Mutations in a minibinder against an alphaproteobacterial DNA repair protein

The target is a DNA repair protein from Alphaproteobacteria, or possibly one domain of it: MTGDLFANEPPRNLLPFDGEVLLLRDIMADDEADKTFARLQSNIVWQQETAKIHGKEIAVPRLTAWYGEVAYRYSGVYHPASPFPRIVAPLRTLAEDLAGAAFNTVLLNQYRDGRDSVSWHADDEEVLGENPVIASLTFGQERRFHLRHKKTGDRISVDLPHNSALIMSGATQHCWVHQLPKTARQVGPRINLTFRNTRPESR

The starting minibinder is: MTVEEIFDKYLESGDPETFWSLVDEDDFDARYLFRTFLEMARDGERNGENFSIEQMKKIFRDVMDLMKRPF

Co-folded model of the target and the binder:
Amino acid sequence: MTGDLFANEPPRNLLPFDGEVLLLRDIMADDEADKTFARLQSNIVWQQETAKIHGKEIAVPRLTAWYGEVAYRYSGVYHPASPFPRIVAPLRTLAEDLAGAAFNTVLLNQYRDGRDSVSWHADDEEVLGENPVIASLTFGQERRFHLRHKKTGDRISVDLPHNSALIMSGATQHCWVHQLPKTARQVGPRINLTFRNTRPESR
Amino acid sequence: MTVEEIFDKYLESGDPETFWSLVDEDDFDARYLFRTFLEMARDGERNGENFSIEQMKKIFRDVMDLMKRPF
């Protein structure tokens, strides 16, 4: 009988303080991750949000889809309840197992190439609670992700590879902002699923 | 400097080169924000609009807020 006493060491917190961010790799079999990416590309009804700003229509630089068991308002936009598709339900279960938390909503983002991005923000909406646990599953193109501390300016950078999960918890959303920046590199599409536990909003 | 601080420097100078000189060359997100703002401002001038400082700040903030939608 042989065993590696260190084979099961937990992943390290990527943040030096004021929160917890863990990167888990190889969250499923490689061939299943590839099939999942292809199914998400083809079976999700992707939308590109736009807004009118001073009479001009400006597009958000990514594609999105949203599902959830509860209705809520996010960044001033109302989201009615919309059932999880069959392709997403097993991913919810995986995310819950990895994070040790229950989730009732998911935001999917597709970054088609290096021009697609999300700017600095935190997931600190009141409907998410004080210290939300958030799980983001990644499929497809590896992309650089940044966190920056709101007070000290400390910066953490990590690459989010295919078949991985980013688990954010503790004070992370209150103390840090994060972004997925544009890149001049020639990159293919990336899909992530961000799972959250969202409290129903009173009207 | 934050992108908001760099934009304020541009408003003080009135010269877009102030923004370009202060923003990092590889900060493609900040450059995209300012380019989008400039296109909107130039379209407004072609249509006879004269934007106040407050209107320019609001337009820039609105573009920024659109780009922050979630991870």

All structures and binding outcomes here are computed predictions, not measurements.

Round 1 tries D43Q+E49T+D62F, and predicted binding is weakened relative to the starting design. In that design, binder Asp43 forms a salt bridge with target Lys56, binder Glu49 hydrogen-bonds to target His54, and binder Asp62 rests against target Ile53. The variant removes these acidic side chains together and has no reliable pose, so the loss cannot be assigned to any one mutation.

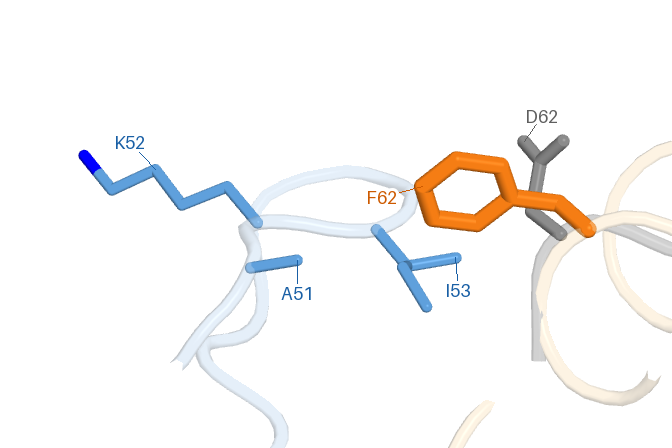
D62F, laid onto the earlier pose near target Ala51, Lys52 and Ile53, with the old side chain gray, the new one orange and target residues blue. Here and below, any dashes link polar atoms that lie close in one sampled model; the text goes by what most predictions agree on, which may be fewer bonds.

Round 2, E49K+R69I, is a predicted setback. It reverses the charge of binder Glu49, the partner of target His54, and puts a branched hydrophobe in place of binder Arg69, whose backbone hydrogen-bonds to target Arg62. The variant cannot be placed with confidence, which leaves the cause open.

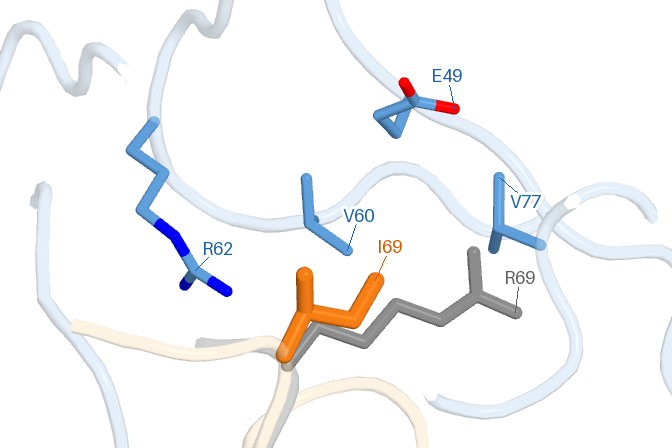
R69I with target Glu49, Val60, Arg62 and Val77.

For I59E+F71M in round 3, the model expects binding to fall. Binder Ile59, in helix 4, lies against target His54, while the binder's terminal Phe71 only grazes target Leu107 and Arg196. A charge at a packing position may be costly, but the variant's pose is too uncertain to show it. The starting design remains the running best.

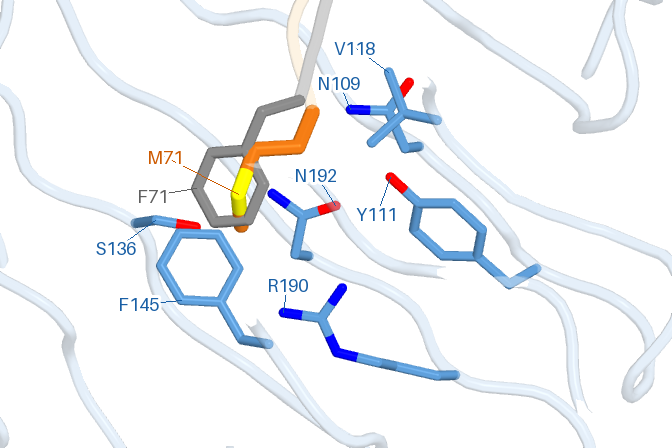
F71M with target residues including Asn109, Tyr111, Val118 and Phe145.

Following F28L+F71H in round 4, predicted affinity increases greatly. In binder helix 3, Leu28 covers target Lys182, Thr183 and Ala184 as phenylalanine did. The visible change is at the tail, where binder His71 sits against target Tyr74, His121 and Asp123, hydrogen-bonds to the backbone of target Ala122, and bonds through its own backbone to target Arg196. Binder Pro70 also gains contacts with target Glu49, Arg62 and Thr64. A polar ring plausibly suits this largely polar site, although neither mutation is tested alone. Both are carried forward.

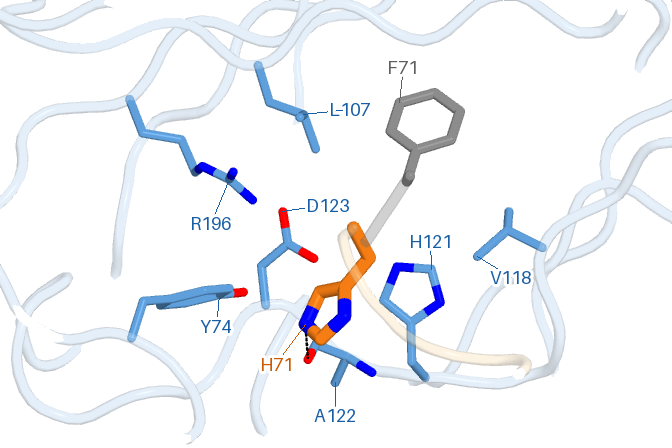
F71H with target Tyr74, His121, Ala122, Asp123 and Arg196.

The round 5 binder, with R69V+P70E, is predicted to be a weaker hit than the running best. Binder Val69 keeps the backbone bond to target Arg62. Binder Glu70 hydrogen-bonds to target His121, but gives up proline's contacts with target Glu49, Arg62, Thr64 and Trp66 and brings a negative charge close to target Asp123. Binder His71 also loses hold of target His121 and Ala122, suggesting that repulsion unsettles the tail.

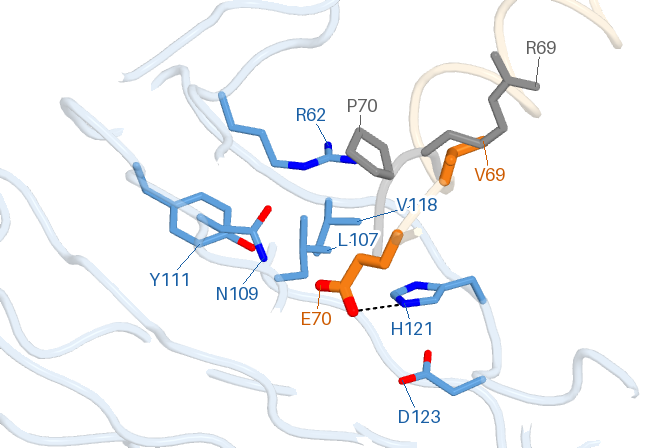
R69V+P70E with target Arg62, Leu107, His121 and Asp123.

Round 6 tries L28E+D29L+L66R, and predicted binding is greatly weakened. In the running best, binder Leu28 lies on the target's Lys182 to Ala184 loop, and binder Leu66 nestles among target Ala51, Ile53, Ile58 and Val60. Binder Asp29 hydrogen-bonds to target Ser117 and the backbone of target Lys182. Charging either leucine position or removing the aspartate could be harmful, but no dependable pose emerges to distinguish these effects.

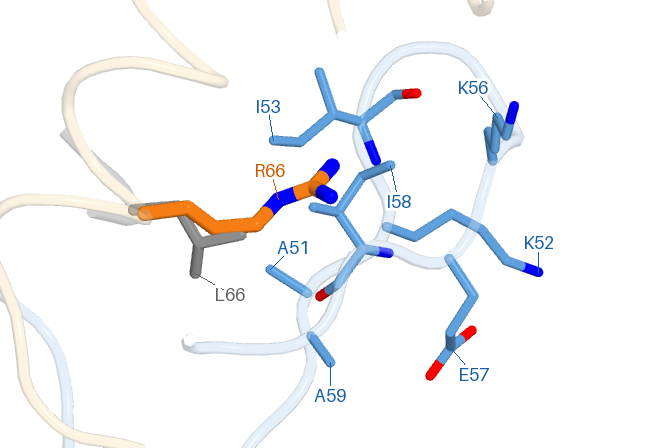
L66R, laid onto the earlier pose near target Ala51, Ile53, Lys56 and Ile58.

Round 7, Y32Q+F51V, amounts to a computed setback. Binder Gln32 still touches target Lys182, as tyrosine did, whereas binder Val51 loses phenylalanine's steady contact with target His54. Valine may be too short to reach. The tail also sheds contacts with target Glu49 and Ala122, so the cause may be shared.

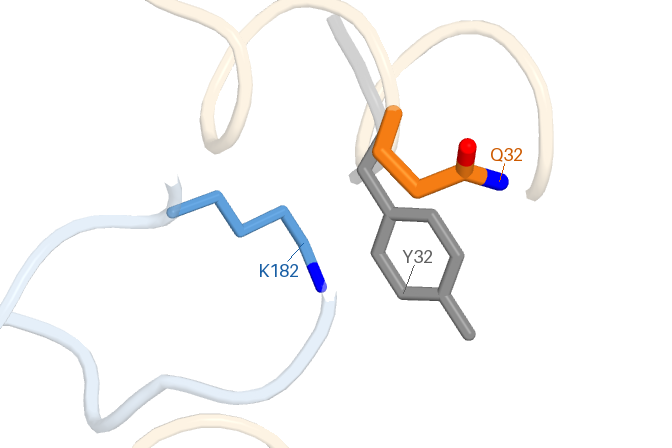
Y32Q beside target Lys182.

For D29S alone in round 8, binding is expected to fall. Binder Ser29 merely brushes target Gln179, Pro181 and Lys182, and aspartate's hydrogen bonds to target Ser117 and the Lys182 backbone are gone. Polarity alone seems insufficient here without aspartate's reach or charge.

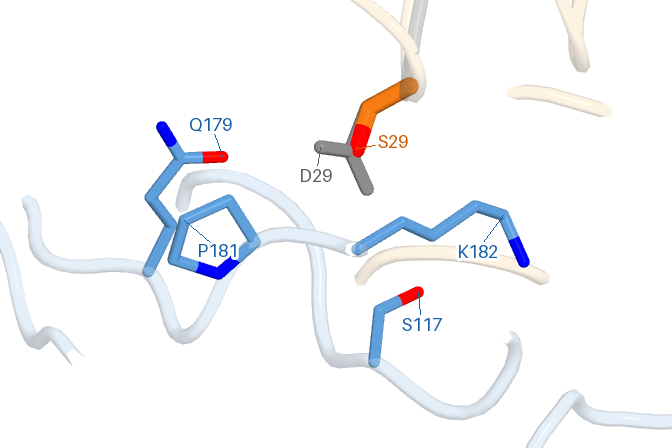
D29S with target Ser117, Gln179, Pro181 and Lys182.

Following L28K+K68R+R69A in round 9, modelled affinity decreases sharply. In the running best, binder Leu28 touches target Lys182, binder Lys68 leans on target Ser119 and His121, and the backbone of binder Arg69 bonds to target Arg62. A lysine facing target Lys182 could be repelled, but without a trustworthy pose this is conjecture. The round 4 design remains the running best.

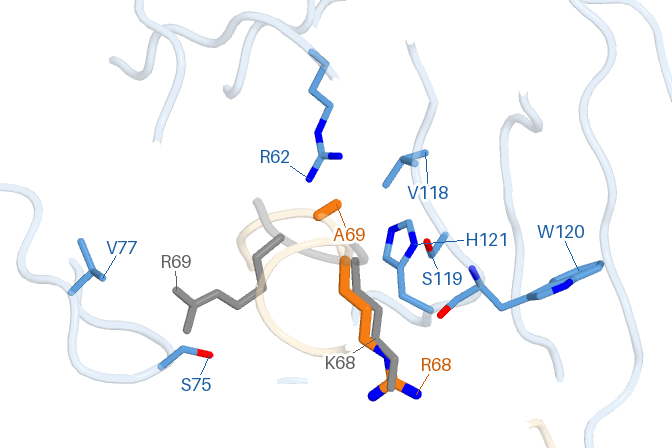
K68R+R69A with target Arg62, Ser119, Trp120 and His121.

The round 10 binder, with M40V, is predicted to be a far stronger hit. In helix 3, binder Val40 retains methionine's contacts with target Ile53 and Lys56 and adds target Ile58. A compact, branched side chain probably fits these strand residues more snugly. The gain comes despite losses elsewhere: binder Asp43 now only rests against target Lys56 without a salt bridge, binder Asp29 loses its bond to target Ser117, and binder Leu66 leaves target Ile53. M40V is carried forward.

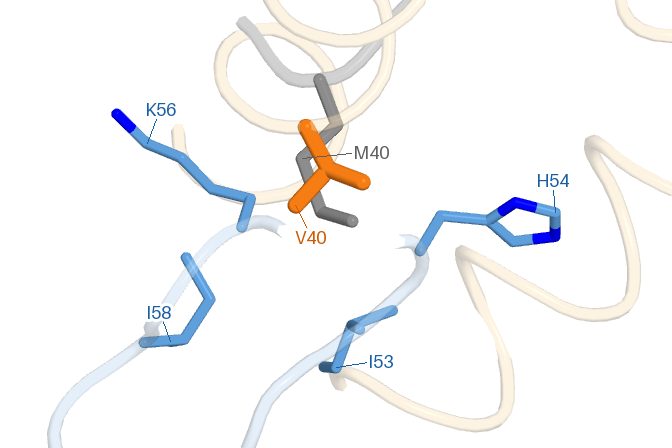
M40V with target Ile53, His54, Lys56 and Ile58.

Round 11 tries I59E by itself, and the predicted binding is much weaker. Binder Glu59 trades isoleucine's packing against target His54 for a hydrogen bond, and touches target Ile53. Farther away, binder Asp24 forms salt bridges with target Arg148 and Arg155, and binder Asp26 pairs with the latter, while binder Leu28 and Asp29 lose contacts with the target's Pro181 to Ala184 loop. A carboxylate in this packed spot appears to shift the binder, at a cost the new polar bonds do not repay.

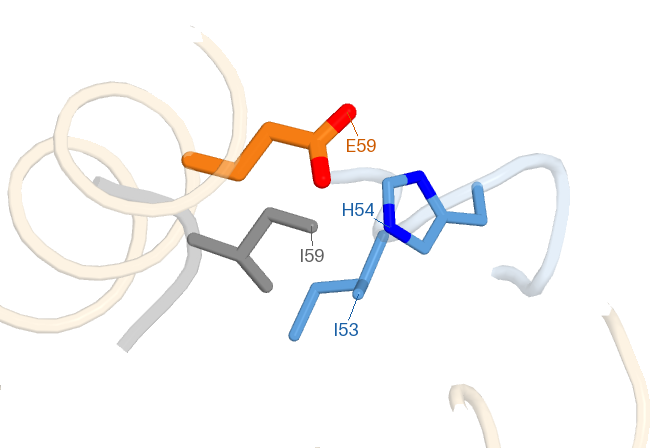
I59E with target Ile53 and His54.

Round 12, D29E, is a modelled setback. Binder Glu29 hydrogen-bonds to target Ser117 and Ser119, but abandons target Pro181 and Lys182, including the backbone bond. Since both the shorter serine and the longer glutamate fare worse, aspartate's length probably matters for engaging that backbone.

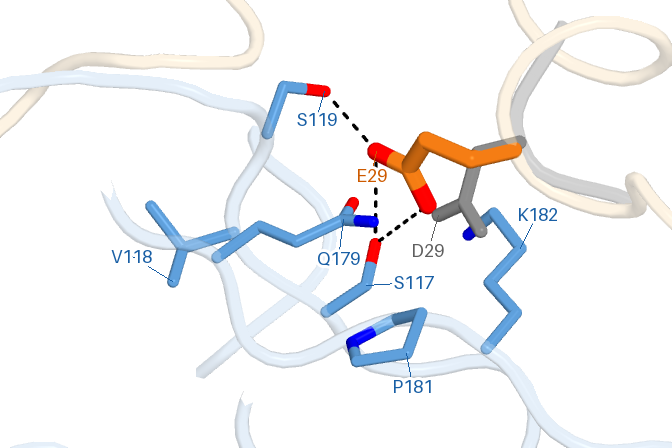
D29E with target Ser117, Ser119, Pro181 and Lys182.

For F51L+M67F+K68A in round 13, the model expects binding to rise. Binder Leu51 keeps the contact with target His54 that valine lost. Binder Phe67 adds target Ile58 while preserving the contact with target Pro61 and the backbone pairing with target Ser119. Binder Ala68 still touches target Ser119, though no longer His121. Binder Glu49 regains its bond to target His54, and binder Leu66 returns to target Ile53. The credit cannot be divided, and all three mutations enter the running best.

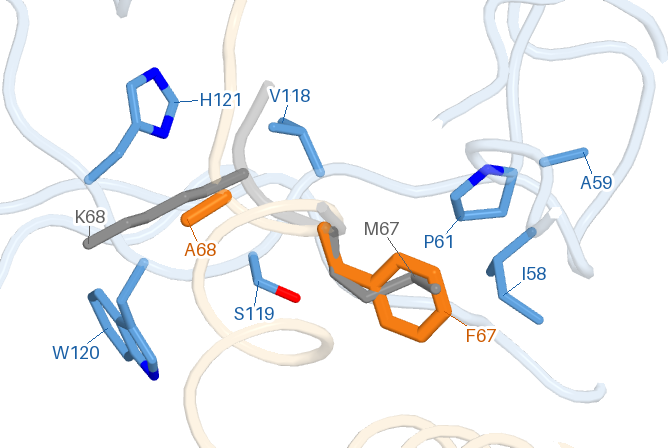
M67F+K68A with target Ile58, Pro61, Ser119 and His121.

Following F67E in round 14, computed affinity decreases. Binder Glu67 stays against target Pro61, keeps the backbone pairing with target Ser119 and adds hydrogen bonds to target Ser117 and Arg62, but loses target Ile58. The likely problem is the cost of stripping water from a charge beside a nonpolar surface.

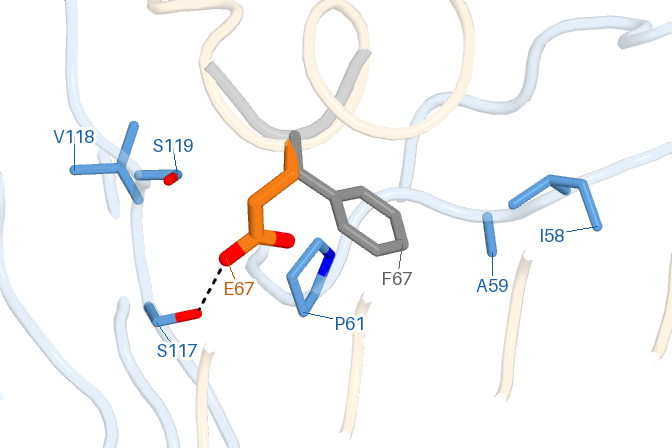
F67E with target Ile58, Pro61, Ser117 and Ser119.

The round 15 binder, with N47R+F67M+P70N, is a stronger predicted hit than the running best. Binder Arg47 reaches the backbone of target His54 with a hydrogen bond, where asparagine had no lasting contact. Restoring binder Met67 gives up target Ile58 but retains Pro61 and Ser119. Binder Pro70, by now lying against target Tyr74 and His121, becomes an asparagine that hydrogen-bonds to target Asn109 and His121 and, through its backbone, to target Arg196. A neutral amide may satisfy this site without glutamate's repulsion, though its effect is not isolated. All three mutations are kept.

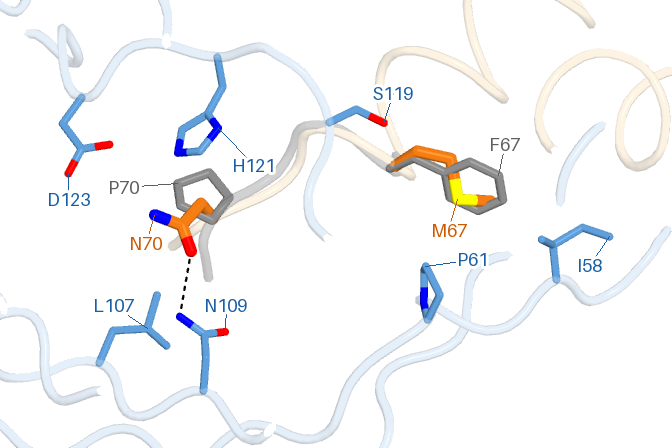
F67M+P70N with target Ile58, Pro61, Asn109, Ser119 and His121.

The best design overall is that of round 15, which differs from the start by F28L+M40V+N47R+F51L+K68A+P70N+F71H. It is predicted to bind far better than the start, with a confidently modelled interface. Its sequence is: MTVEEIFDKYLESGDPETFWSLVDEDDLDARYLFRTFLEVARDGERRGENLSIEQMKKIFRDVMDLMARNH

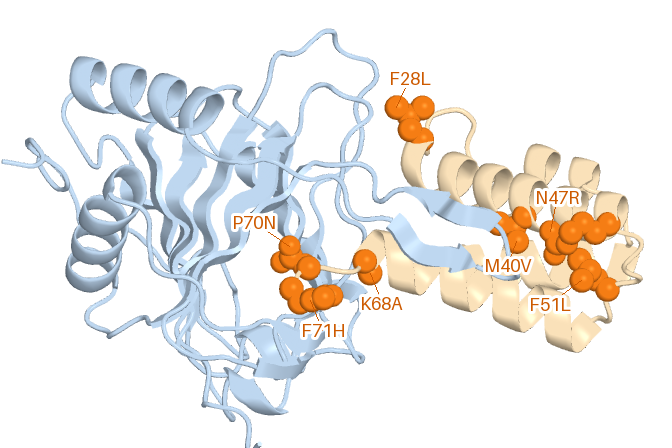
The whole final complex, with the target pale blue, the binder pale orange and side chains that differ from the start as orange spheres.

The predictions favor nonpolar packing on the target's Ala51 to Pro61 stretch, supplied by binder Val40, Ile59, Val63, Leu66 and a methionine or phenylalanine at 67. Valine at 40 has the clearest support, since its large predicted gain comes from a single mutation. Around target His54, they favor leucine or phenylalanine at binder position 51, with hydrogen bonds from binder Arg47 and Glu49. The target's Pro181 to Ala184 loop is best served by an uncharged side chain such as leucine at binder position 28, with Tyr32 alongside and aspartate at 29 to bond with the target backbone.

At the binder's tail, the favored design keeps backbone hydrogen bonds to target Ser119 and Arg62, has a small residue at 68, and ends in polar Asn70 and His71, the latter now meeting target Tyr74 and His79. These tail preferences rest on combined mutations. The predictions argue against glutamate at binder positions 59 and 67, against serine or glutamate in place of binder Asp29 and, less certainly, against charges at binder positions 28 and 66 or an acid near target Asp123. They give no reason to trade nonpolar packing for a charged side chain simply because it adds hydrogen bonds.